# Recognition of a CHHC U11-48K-type domain-containing protein by an antibody Fv

Target, a CHHC U11-48K-type domain-containing protein from Spirurina (possibly one domain of it): MTEELQCLLDQYPVFEYNERQKLRCTLTGHEIPSCFDQLDHYVKTSKFLRAWKIHQIMKEYGEYFDDIGPHEFGCKITRKVIAKDPDDLLRHINGKKFKKDLEKGLFVSMTLNK

Starting Fv: VH: QVQLQESGPGLVKPSETLSLTCTVSGFSISKNAVHWVRQAPGKGLEWLGVIYGMQSTDYNTPFTSRLTISVDTSKNQFSLKLSSVTAADTAVYYCARYHKMVLDHWGQGTLVTVSS VL: EIVLTQSPDFQSVTPKEKVTITCRASQSVSKYLHWYQQKPDQSPKLLIKHASTLESGIPSRFSGSGSGTDFTLTINSLEAEDAATYYCQQGQSDPSTFGQGTKLEIK

Predicted complex (target, then binder):
Amino acid sequence: MTEELQCLLDQYPVFEYNERQKLRCTLTGHEIPSCFDQLDHYVKTSKFLRAWKIHQIMKEYGEYFDDIGPHEFGCKITRKVIAKDPDDLLRHINGKKFKKDLEKGLFVSMTLNK
Amino acid sequence: QVQLQESGPGLVKPSETLSLTCTVSGFSISKNAVHWVRQAPGKGLEWLGVIYGMQSTDYNTPFTSRLTISVDTSKNQFSLKLSSVTAADTAVYYCARYHKMVLDHWGQGTLVTVSS
Amino acid sequence: EIVLTQSPDFQSVTPKEKVTITCRASQSVSKYLHWYQQKPDQSPKLLIKHASTLESGIPSRFSGSGSGTDFTLTINSLEAEDAATYYCQQGQSDPSTFGQGTKLEIK
């Protein structure tokens, strides 16, 4: 393992070694040889970057969504179905209805937890 | 395991306020939605409204002036109040958990009769 | 509001037969149409979610299909315990609405 490979693995902590010493992306299921050039190429693909961006959005907002199928989330707050697409998720999360409903729920929850 | 149970008076006089509770277990009331649905005797299901978290409510249009849905986290209870009742409000009242865009668990229902 | 119209309103059926119930929406609900079973004096029970996904614990003789405005619930080999009223439901457009119900009785 090179220092460059380890640095990249630290930047994208969504890879696991398999039995054959290949890397598996936990977001997409794709397997990649455990070398810097192959991993560096993979993390620049549109498929990976799309999955990575959804992953980062869901780390912050995931509690407000249900996974309802391979292509959709259901929003618990607004009761709308949102495509599993970074732009659609961000548009919804930055929308007036989501922000208004979240602020009402979040404010009351914080007050009661004191 | 998820459970919901409605309770309240079985008889309410016209013009008074119908008041029901839904006691829940097996899920977090601060992070889940509960819907209220009613069914008049021999009739179909009518959606009344929903509460998510502590304060985010939506009500079916005919009920917006009369209906209040609320939650008490210390008691694991949701509440429904319907003011100015008439005989048309006689129904079995259900609470149901909203999860993955569906009503996946329902309470047993409680019959409320509005009669003078 | 989205009106859901079920057909038929009532059907008397023989055990082992195939039963088909339809639900038509006044506007598209994509695949977010759900089916519930309500036996006499009981609360509704979720059968099918998202048009075609069988809820856990529901017998495989139940199936659902459709998208947009036209949906079908199928019971492939009716059993006596399936005598109930069946409702379709949507929650995509407020207010959430139910079909008027389809009552199945056993001959």
């Amino acid at each position: 393992m090179t220092e460059e490979l380890q640095c990249l693995l630290d930047q994208y902590p969504v890879f696991e070694y398999n039995e054959r010493q290949k890397l598996r992306c936990t977001l997409t299921g794709h397997e990649i040889p455990s070398c810097f050039d192959q991993l560096d190429h993979y993390v620049k693909t549109s498929k990976f970057l799309r999955a990575w961006k959804i992953h980062q959005i869901m780390k912050e907002y995931g509690e407000y969504f249900d996974d309802i199928g391979p292509h959709e989330f259901g929003c618990k707050i607004t009761r709308k179905v949102i495509a599993k697409d970074p732009d659609d998720l961000l548009r919804h999360i930055n929308g007036k209805k989501f922000k208004k409903d979240l602020e009402k729920g979040l404010f009351v929850s914080m007050t009661l937890n004191k | 395991q998820v459970q919901l149970q409605e309770s309240g008076p079985g008889l309410v006089k016209p013009s008074e306020t119908l008041s029901l509770t839904c006691t829940v277990s097996g899920f977090s009331i601060s992070k889940n939605a509960v819907h209220w649905v009613r069914q008049a005797p021999g009739k179909g299901l009518e959606w009344l409204g929903v509460i998510y978290g502590m304060q985010s409510t939506d009500y079916n249009t005919p009920f917006t002036s009369r209906l209040t849905i609320s939650v008490d986290t210390s008691k694991n209870q949701f509440s429904l109040k319907l003011s100015s009742v008439t005989a048309a409000d006689t129904a079995v009242y259900y609470c149901a958990r909203y999860h993955k865009m569906v009503l996946d668990h329902w309470g047993q229902g409680t019959l409320v009769t509005v009669s003078s | 509001e989205i009106v859901l119209t079920q057909s038929p309103d009532f059907q008397s059926v023989t055990p082992k037969e195939k039963v088909t119930i339809t639900c038509r929406a006044s506007q598209s609900v994509s695949k977010y149409l759900h089916w519930y079973q309500q036996k006499p004096d009981q609360s509704p029970k979720l059968l099918i979610k998202h048009a075609s996904t069988l809820e856990s614990g529901i017998p495989s003789r139940f199936s659902g299909s459709g998208s947009g405005t036209d949906f079908t619930l199928t019971i492939n080999s009716l059993e006596a315990e399936d005598a109930a009223t069946y409702y379709c439901q949507q929650g995509q457009s407020d207010p959430s609405t139910f079909g008027q119900g389809t009552k199945l009785e056993i001959k």

The site combines target strands with a short loop and a nearby helix. In the starting complex, target R79 lies against VH V50, VH Y98 and VH M101 and forms salt bridges with VH D58 and VL D94. VL Y32 covers neighboring strand residues, while CDR-H2 meets the loop at target K76 and I77 and the helix at target V108.

Binder residues are labeled VH or VL, and unlabeled residues belong to the target. Numbering is sequential along each chain. All complexes are computed models, and the binding outcomes drawn from them are predictions rather than measurements. Each variant is made from, and compared with, the baseline: the best design so far.

## 1. VH Q55E

With VH Q55E, the Fv is predicted to bind far more loosely than the starting design. The CDR-H2 glutamine rests against V108, whereas the glutamate variant cannot be placed reliably on the target. The two side chains are similar in shape, so the cost may lie in bringing a charge to a nonpolar surface.

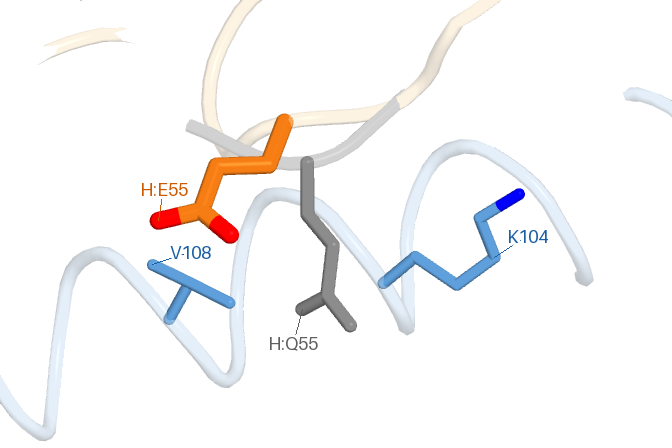
VH Q55E overlaid on the earlier pose near K104 and V108, with the old side chain gray, the new one orange and target residues blue. Throughout, dashed lines are the polar contacts of just the one model drawn; the description keeps to bonds found in a majority of the models.

## 2. VH M54G

Against the baseline, VH M54G is far weaker in predicted binding. The methionine only grazes V108 and S109, yet glycine leaves the complex without a dependable model. Such light contacts do not explain so large a loss, though added flexibility in CDR-H2 could contribute.

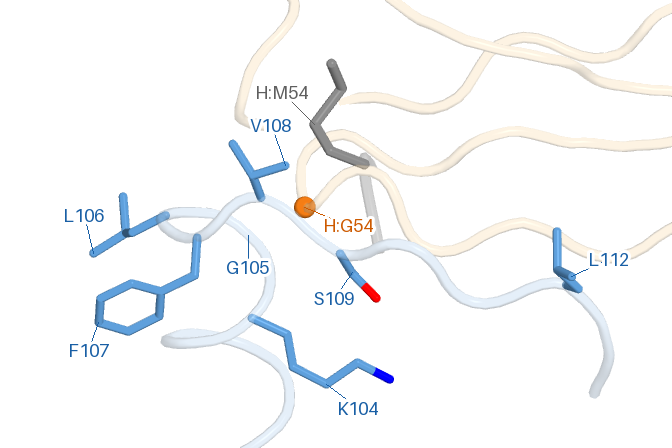
VH M54G with target residues including G105, V108 and S109.

## 3. VH Y52D and VL D94E

The variant with VH Y52D and VL D94E is modeled as a far weaker binder than the baseline. Beforehand, the tyrosine lies against K76 and I77, and the VL aspartate pairs with R79. Afterward, the binding arrangement is uncertain. Exchanging a ring for a charge or lengthening the salt-bridge partner could each be responsible.

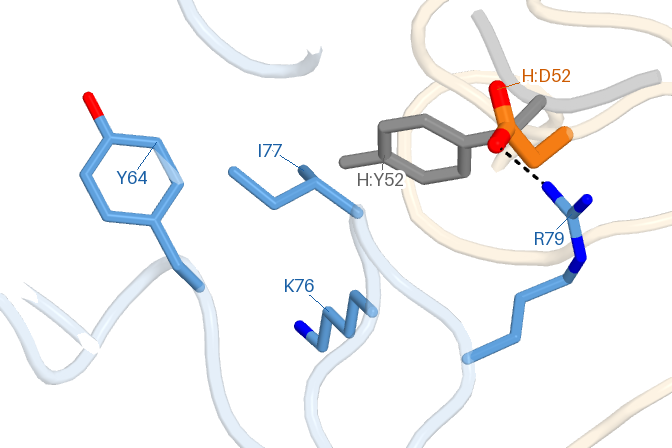
VH Y52D with Y64, K76, I77 and R79.

## 4. VH Y52N

VH Y52N greatly increases predicted affinity relative to the baseline. The tyrosine offers only packing against K76 and I77. Asparagine still touches I77 and adds hydrogen bonds to its backbone and to D101, while VH Q55 gains a backbone hydrogen bond with K104. The small amide probably lets CDR-H2 settle against both loop and helix. This variant becomes the baseline.

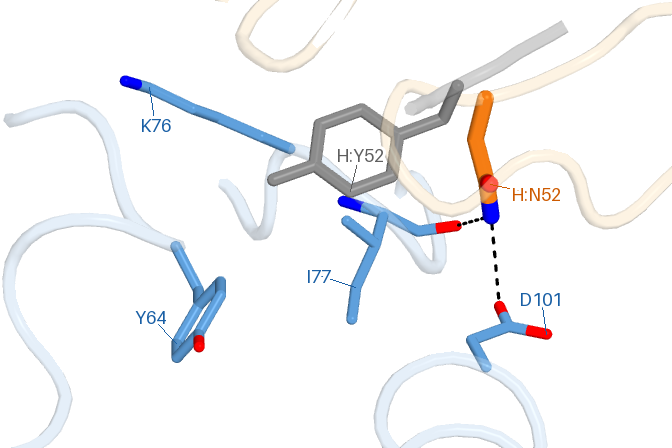
VH Y52N with Y64, K76, I77 and D101.

## 5. VH M54E

The VH M54E variant is expected to bind less tightly than the baseline. The methionine now nestles among Y64, I77, D101, L102 and G105, and glutamate keeps only the first two. The VH Q55 bond to K104 is also lost, and VH D58 comes near the like-charged D101. A carboxylate seems poorly suited to a largely nonpolar pocket bordered by an acid.

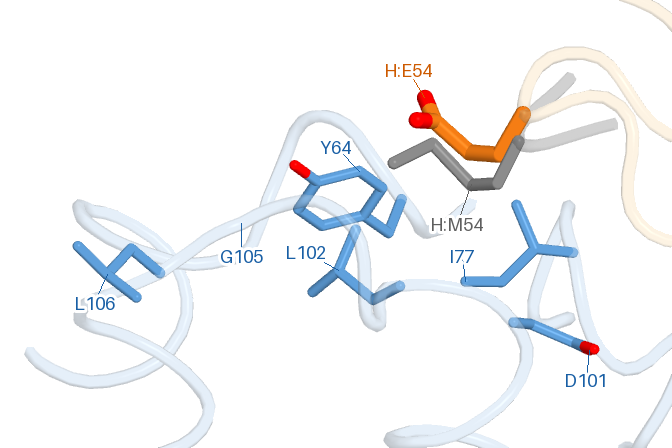
VH M54E with Y64, I77, D101, L102 and G105.

## 6. VH K31N

With VH K31N, the Fv is predicted to bind more tightly. Lysine and asparagine at this CDR-H1 position both merely brush K76, so the contacts do not explain the gain, although removing a positive charge near a lysine might help. The mutation joins VH Y52N in the baseline.

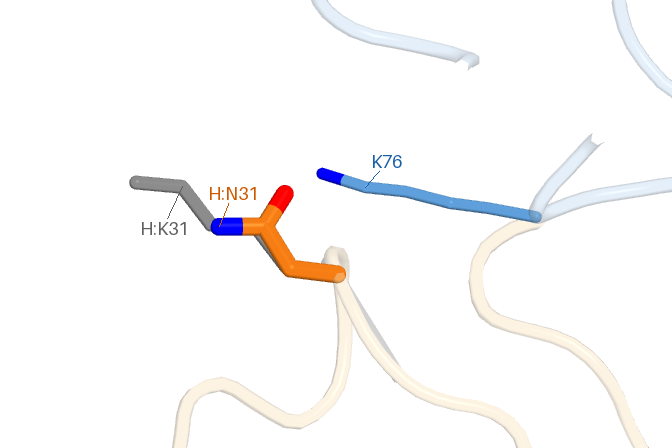
VH K31N beside K76.

## 7. VH D58Y

Compared with the baseline, VH D58Y gives weaker computed binding. The CDR-H2 aspartate forms salt bridges with both R79 and K97, while tyrosine makes only glancing contact with R79. A neutral ring apparently cannot replace a charge held between two basic side chains.

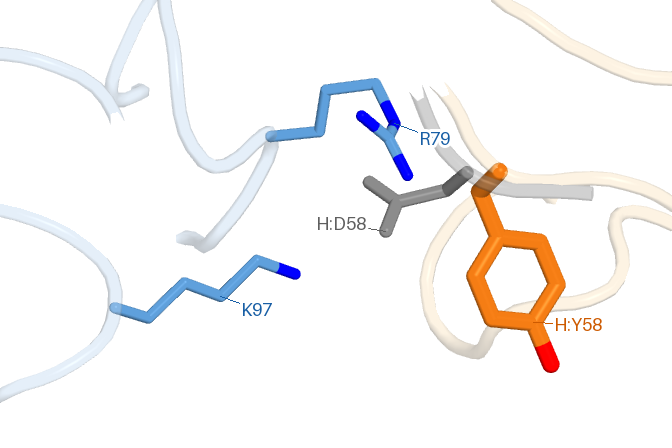
VH D58Y with R79 and K97.

## 8. VH Q55G

The VH Q55G variant is predicted to be a much weaker binder than the baseline. Glycine loses the backbone hydrogen bond with K104 and most of the contact with V108. The effect spreads: VH N52 no longer bonds to D101, and VH M54 leaves D101 and L102. This suggests that glutamine helps hold the whole loop against the helix.

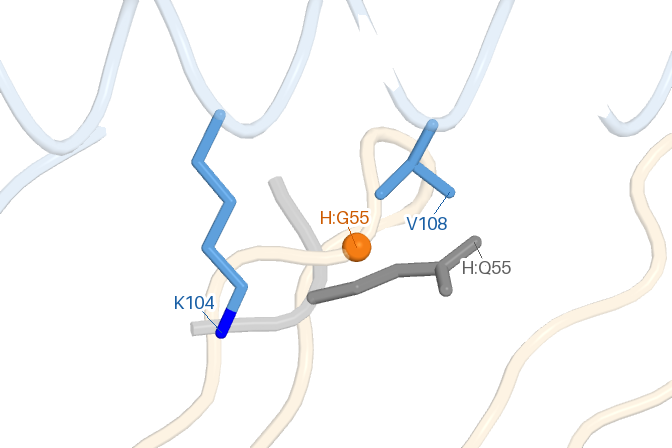
VH Q55G with K104 and V108.

## 9. VH M54G and VL Q92E

Combining VH M54G with VL Q92E sharply decreases predicted affinity. In the baseline, the methionine contacts I77, D101, L102 and G105, and the CDR-L3 glutamine skims R79, K80 and V81. The variant has no reliable placement. Emptying the methionine pocket is a plausible cause, given variant 2, but the added charge may contribute.

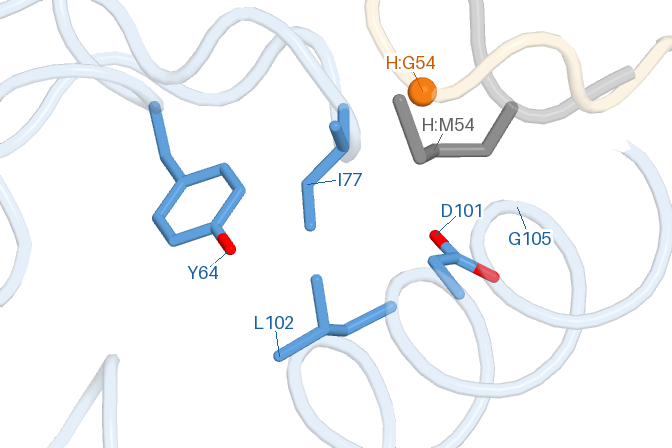
VH M54G with Y64, I77, D101, L102 and G105.

## 10. VH Q55H

The VH Q55H variant is expected to bind less tightly than the baseline. Histidine retains both the backbone hydrogen bond with K104 and the packing against V108, so the contacts leave the decline unexplained. Their survival may be why histidine costs less than glycine.

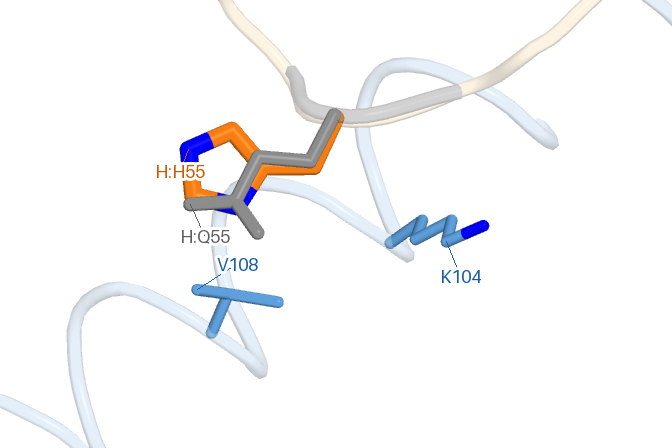
VH Q55H with K104 and V108.

## 11. VH D58L

With VH D58L, the Fv is predicted to bind far more loosely. Leucine is branched like aspartate but cannot form its salt bridges with R79 and K97, and no convincing complex emerges. Together with the tyrosine variant, this points to a need for negative charge here.

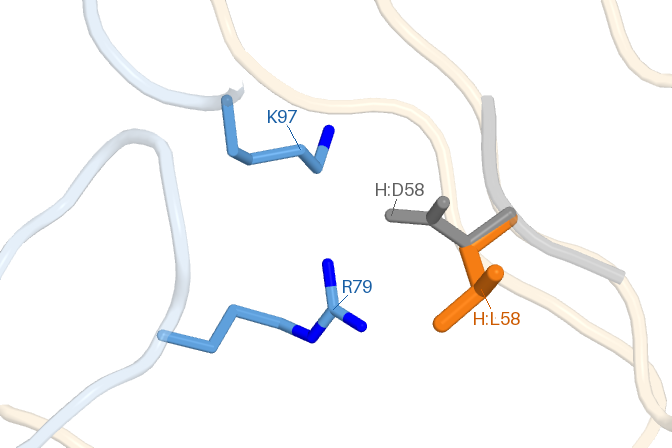
VH D58L overlaid on the earlier pose, with R79 and K97.

## 12. VL Y32I

Against the baseline, VL Y32I is far weaker in modeled binding. The CDR-L1 tyrosine spans I68, E72 and V81 and forms a hydrogen bond with E72. Isoleucine reaches only V81, and new packing between VH D58 and R79 does not make up the difference. This strand surface seems to favor a broad ring with a polar tip.

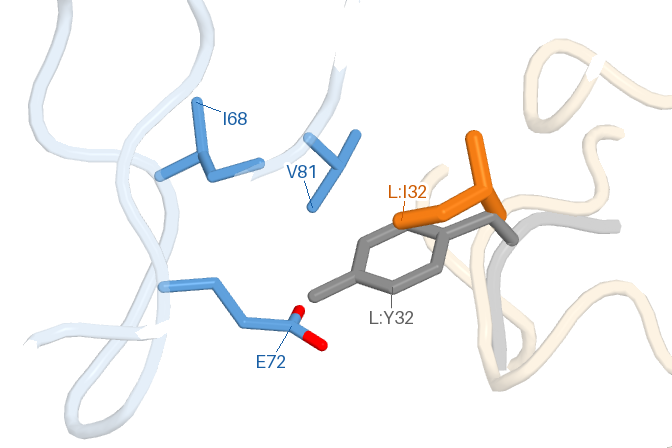
VL Y32I with I68, E72 and V81.

## 13. VH N52R

The VH N52R variant is computed to be a far weaker binder than the baseline. Asparagine links the I77 backbone and D101, whereas with arginine the Fv has no well-defined position. Arginine could in principle pair with D101, but it is probably too long for this space.

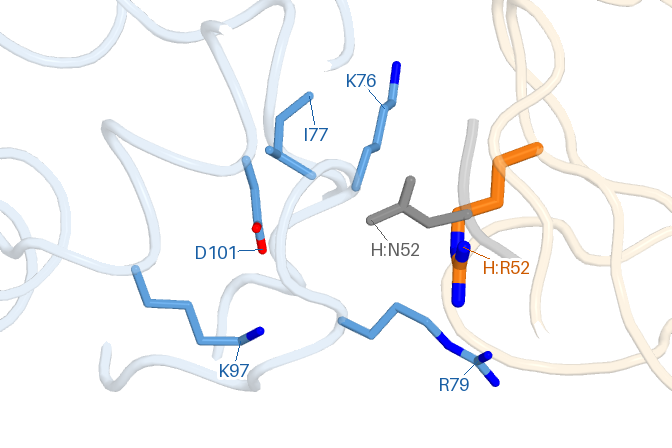
VH N52R with K76, I77, R79, K97 and D101.

## 14. VL K31A and VL D94G

VL K31A with VL D94G greatly lowers predicted affinity. In the baseline, the lysine lies at the edge of contact with E72, and the CDR-L3 aspartate pairs with R79. The variant's model is too uncertain to assign contacts. Losing the salt bridge is the likelier cause, though the two mutations are not separated here.

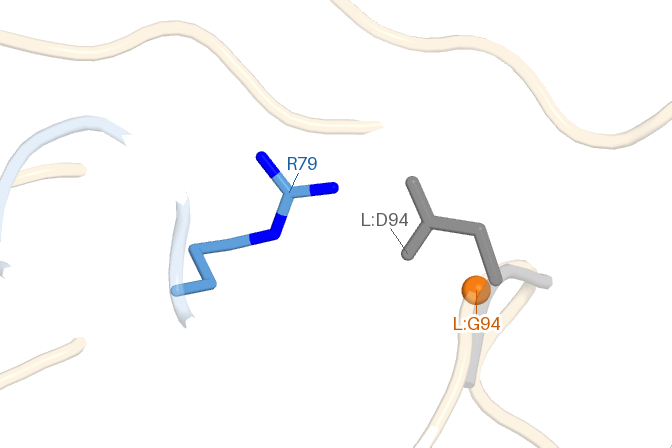
VL D94G overlaid on the earlier pose, with R79.

## 15. VH N31K and VH Y98F

The variant with VH N31K and VH Y98F is expected to bind more tightly than the baseline. The restored lysine grazes K76 as asparagine does, and the CDR-H3 ring lies against R79 with or without its hydroxyl, so the contacts offer no explanation. However, this sequence differs from the lower-ranked variant 4 only by VH Y98F, which suggests that phenylalanine supplies the benefit. Both mutations are carried forward.

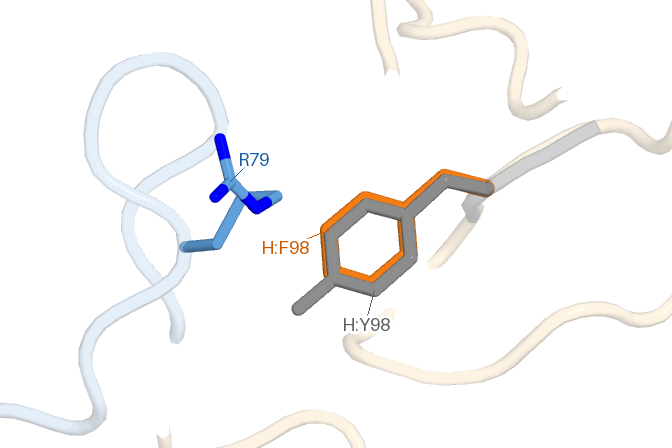
VH Y98F beside R79.

## 16. VH D58E and VH M101L

With VH D58E and VH M101L, the Fv is predicted to bind much more loosely. Glutamate keeps the salt bridge with K97 but loses the one with R79. In CDR-H3, leucine retains the methionine's contacts with I68, G74, R79 and V81 but misses K80. Charge and nonpolar character are conserved, so geometry presumably matters at one or both positions.

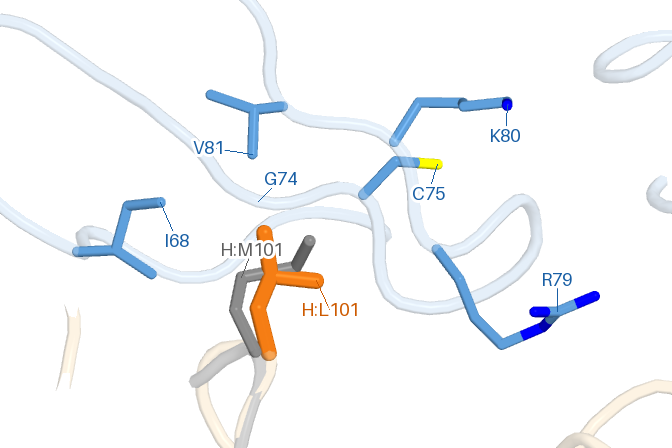
VH M101L with I68, G74, R79, K80 and V81.

## 17. VL D94Y

Relative to the baseline, VL D94Y gives far weaker predicted binding. Tyrosine rests against R79 in place of the salt bridge, and the VH contacts shift. VH K31 pairs with E63, VH Q55 leans on K104, and VH S56 bonds to the I77 backbone, but VH N52 loses both hydrogen bonds and VH M54 leaves D101. The aspartate may therefore help orient the whole Fv.

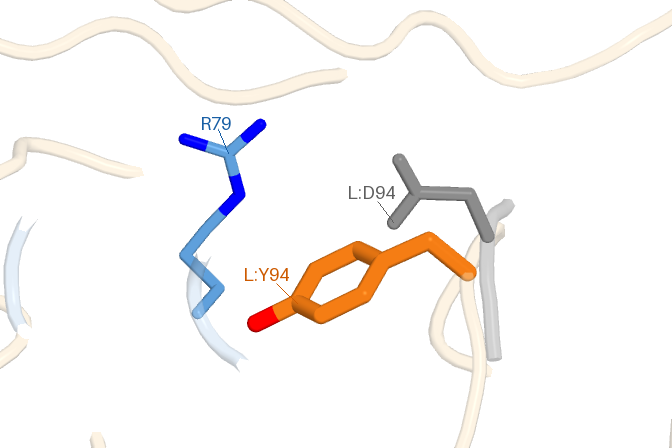
VL D94Y beside R79.

## The resulting design

The best design is variant 15: VH: QVQLQESGPGLVKPSETLSLTCTVSGFSISKNAVHWVRQAPGKGLEWLGVINGMQSTDYNTPFTSRLTISVDTSKNQFSLKLSSVTAADTAVYYCARFHKMVLDHWGQGTLVTVSS VL: EIVLTQSPDFQSVTPKEKVTITCRASQSVSKYLHWYQQKPDQSPKLLIKHASTLESGIPSRFSGSGSGTDFTLTINSLEAEDAATYYCQQGQSDPSTFGQGTKLEIK

It differs from the start by VH Y52N and VH Y98F and is predicted to bind far more tightly.

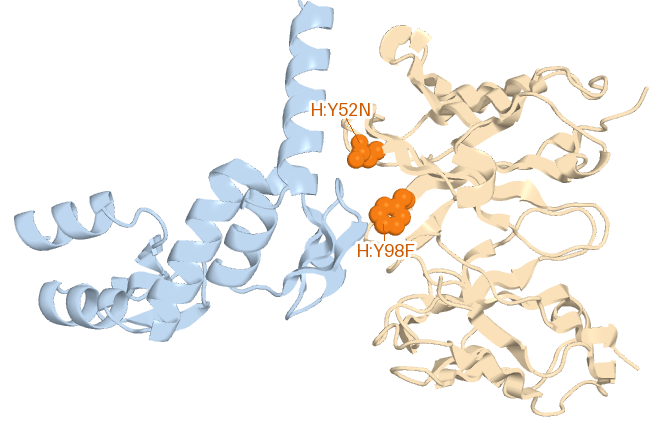
The final complex, with the target pale blue, the binder pale orange and the side chains that differ from the start as orange spheres.

The predictions favor a binder that surrounds R79 with both charge and packing. Aspartates at VH 58 and VL 94 supply the salt bridges, with the former also reaching K97. VH V50, VH F98 and VH M101 provide nonpolar contact, and VL Y32 covers the adjacent strand surface and bonds to E72.

Along the target's loop and helix, the models prefer a small neutral amide at VH 52 to link I77 and D101, methionine at VH 54 to fill the pocket, and glutamine at VH 55 beside K104. They disfavor glycine or glutamate at VH 54 and VH 55, bulky side chains at VH 52, a short aliphatic residue at VL 32, and neutral replacements for either aspartate that pairs with R79.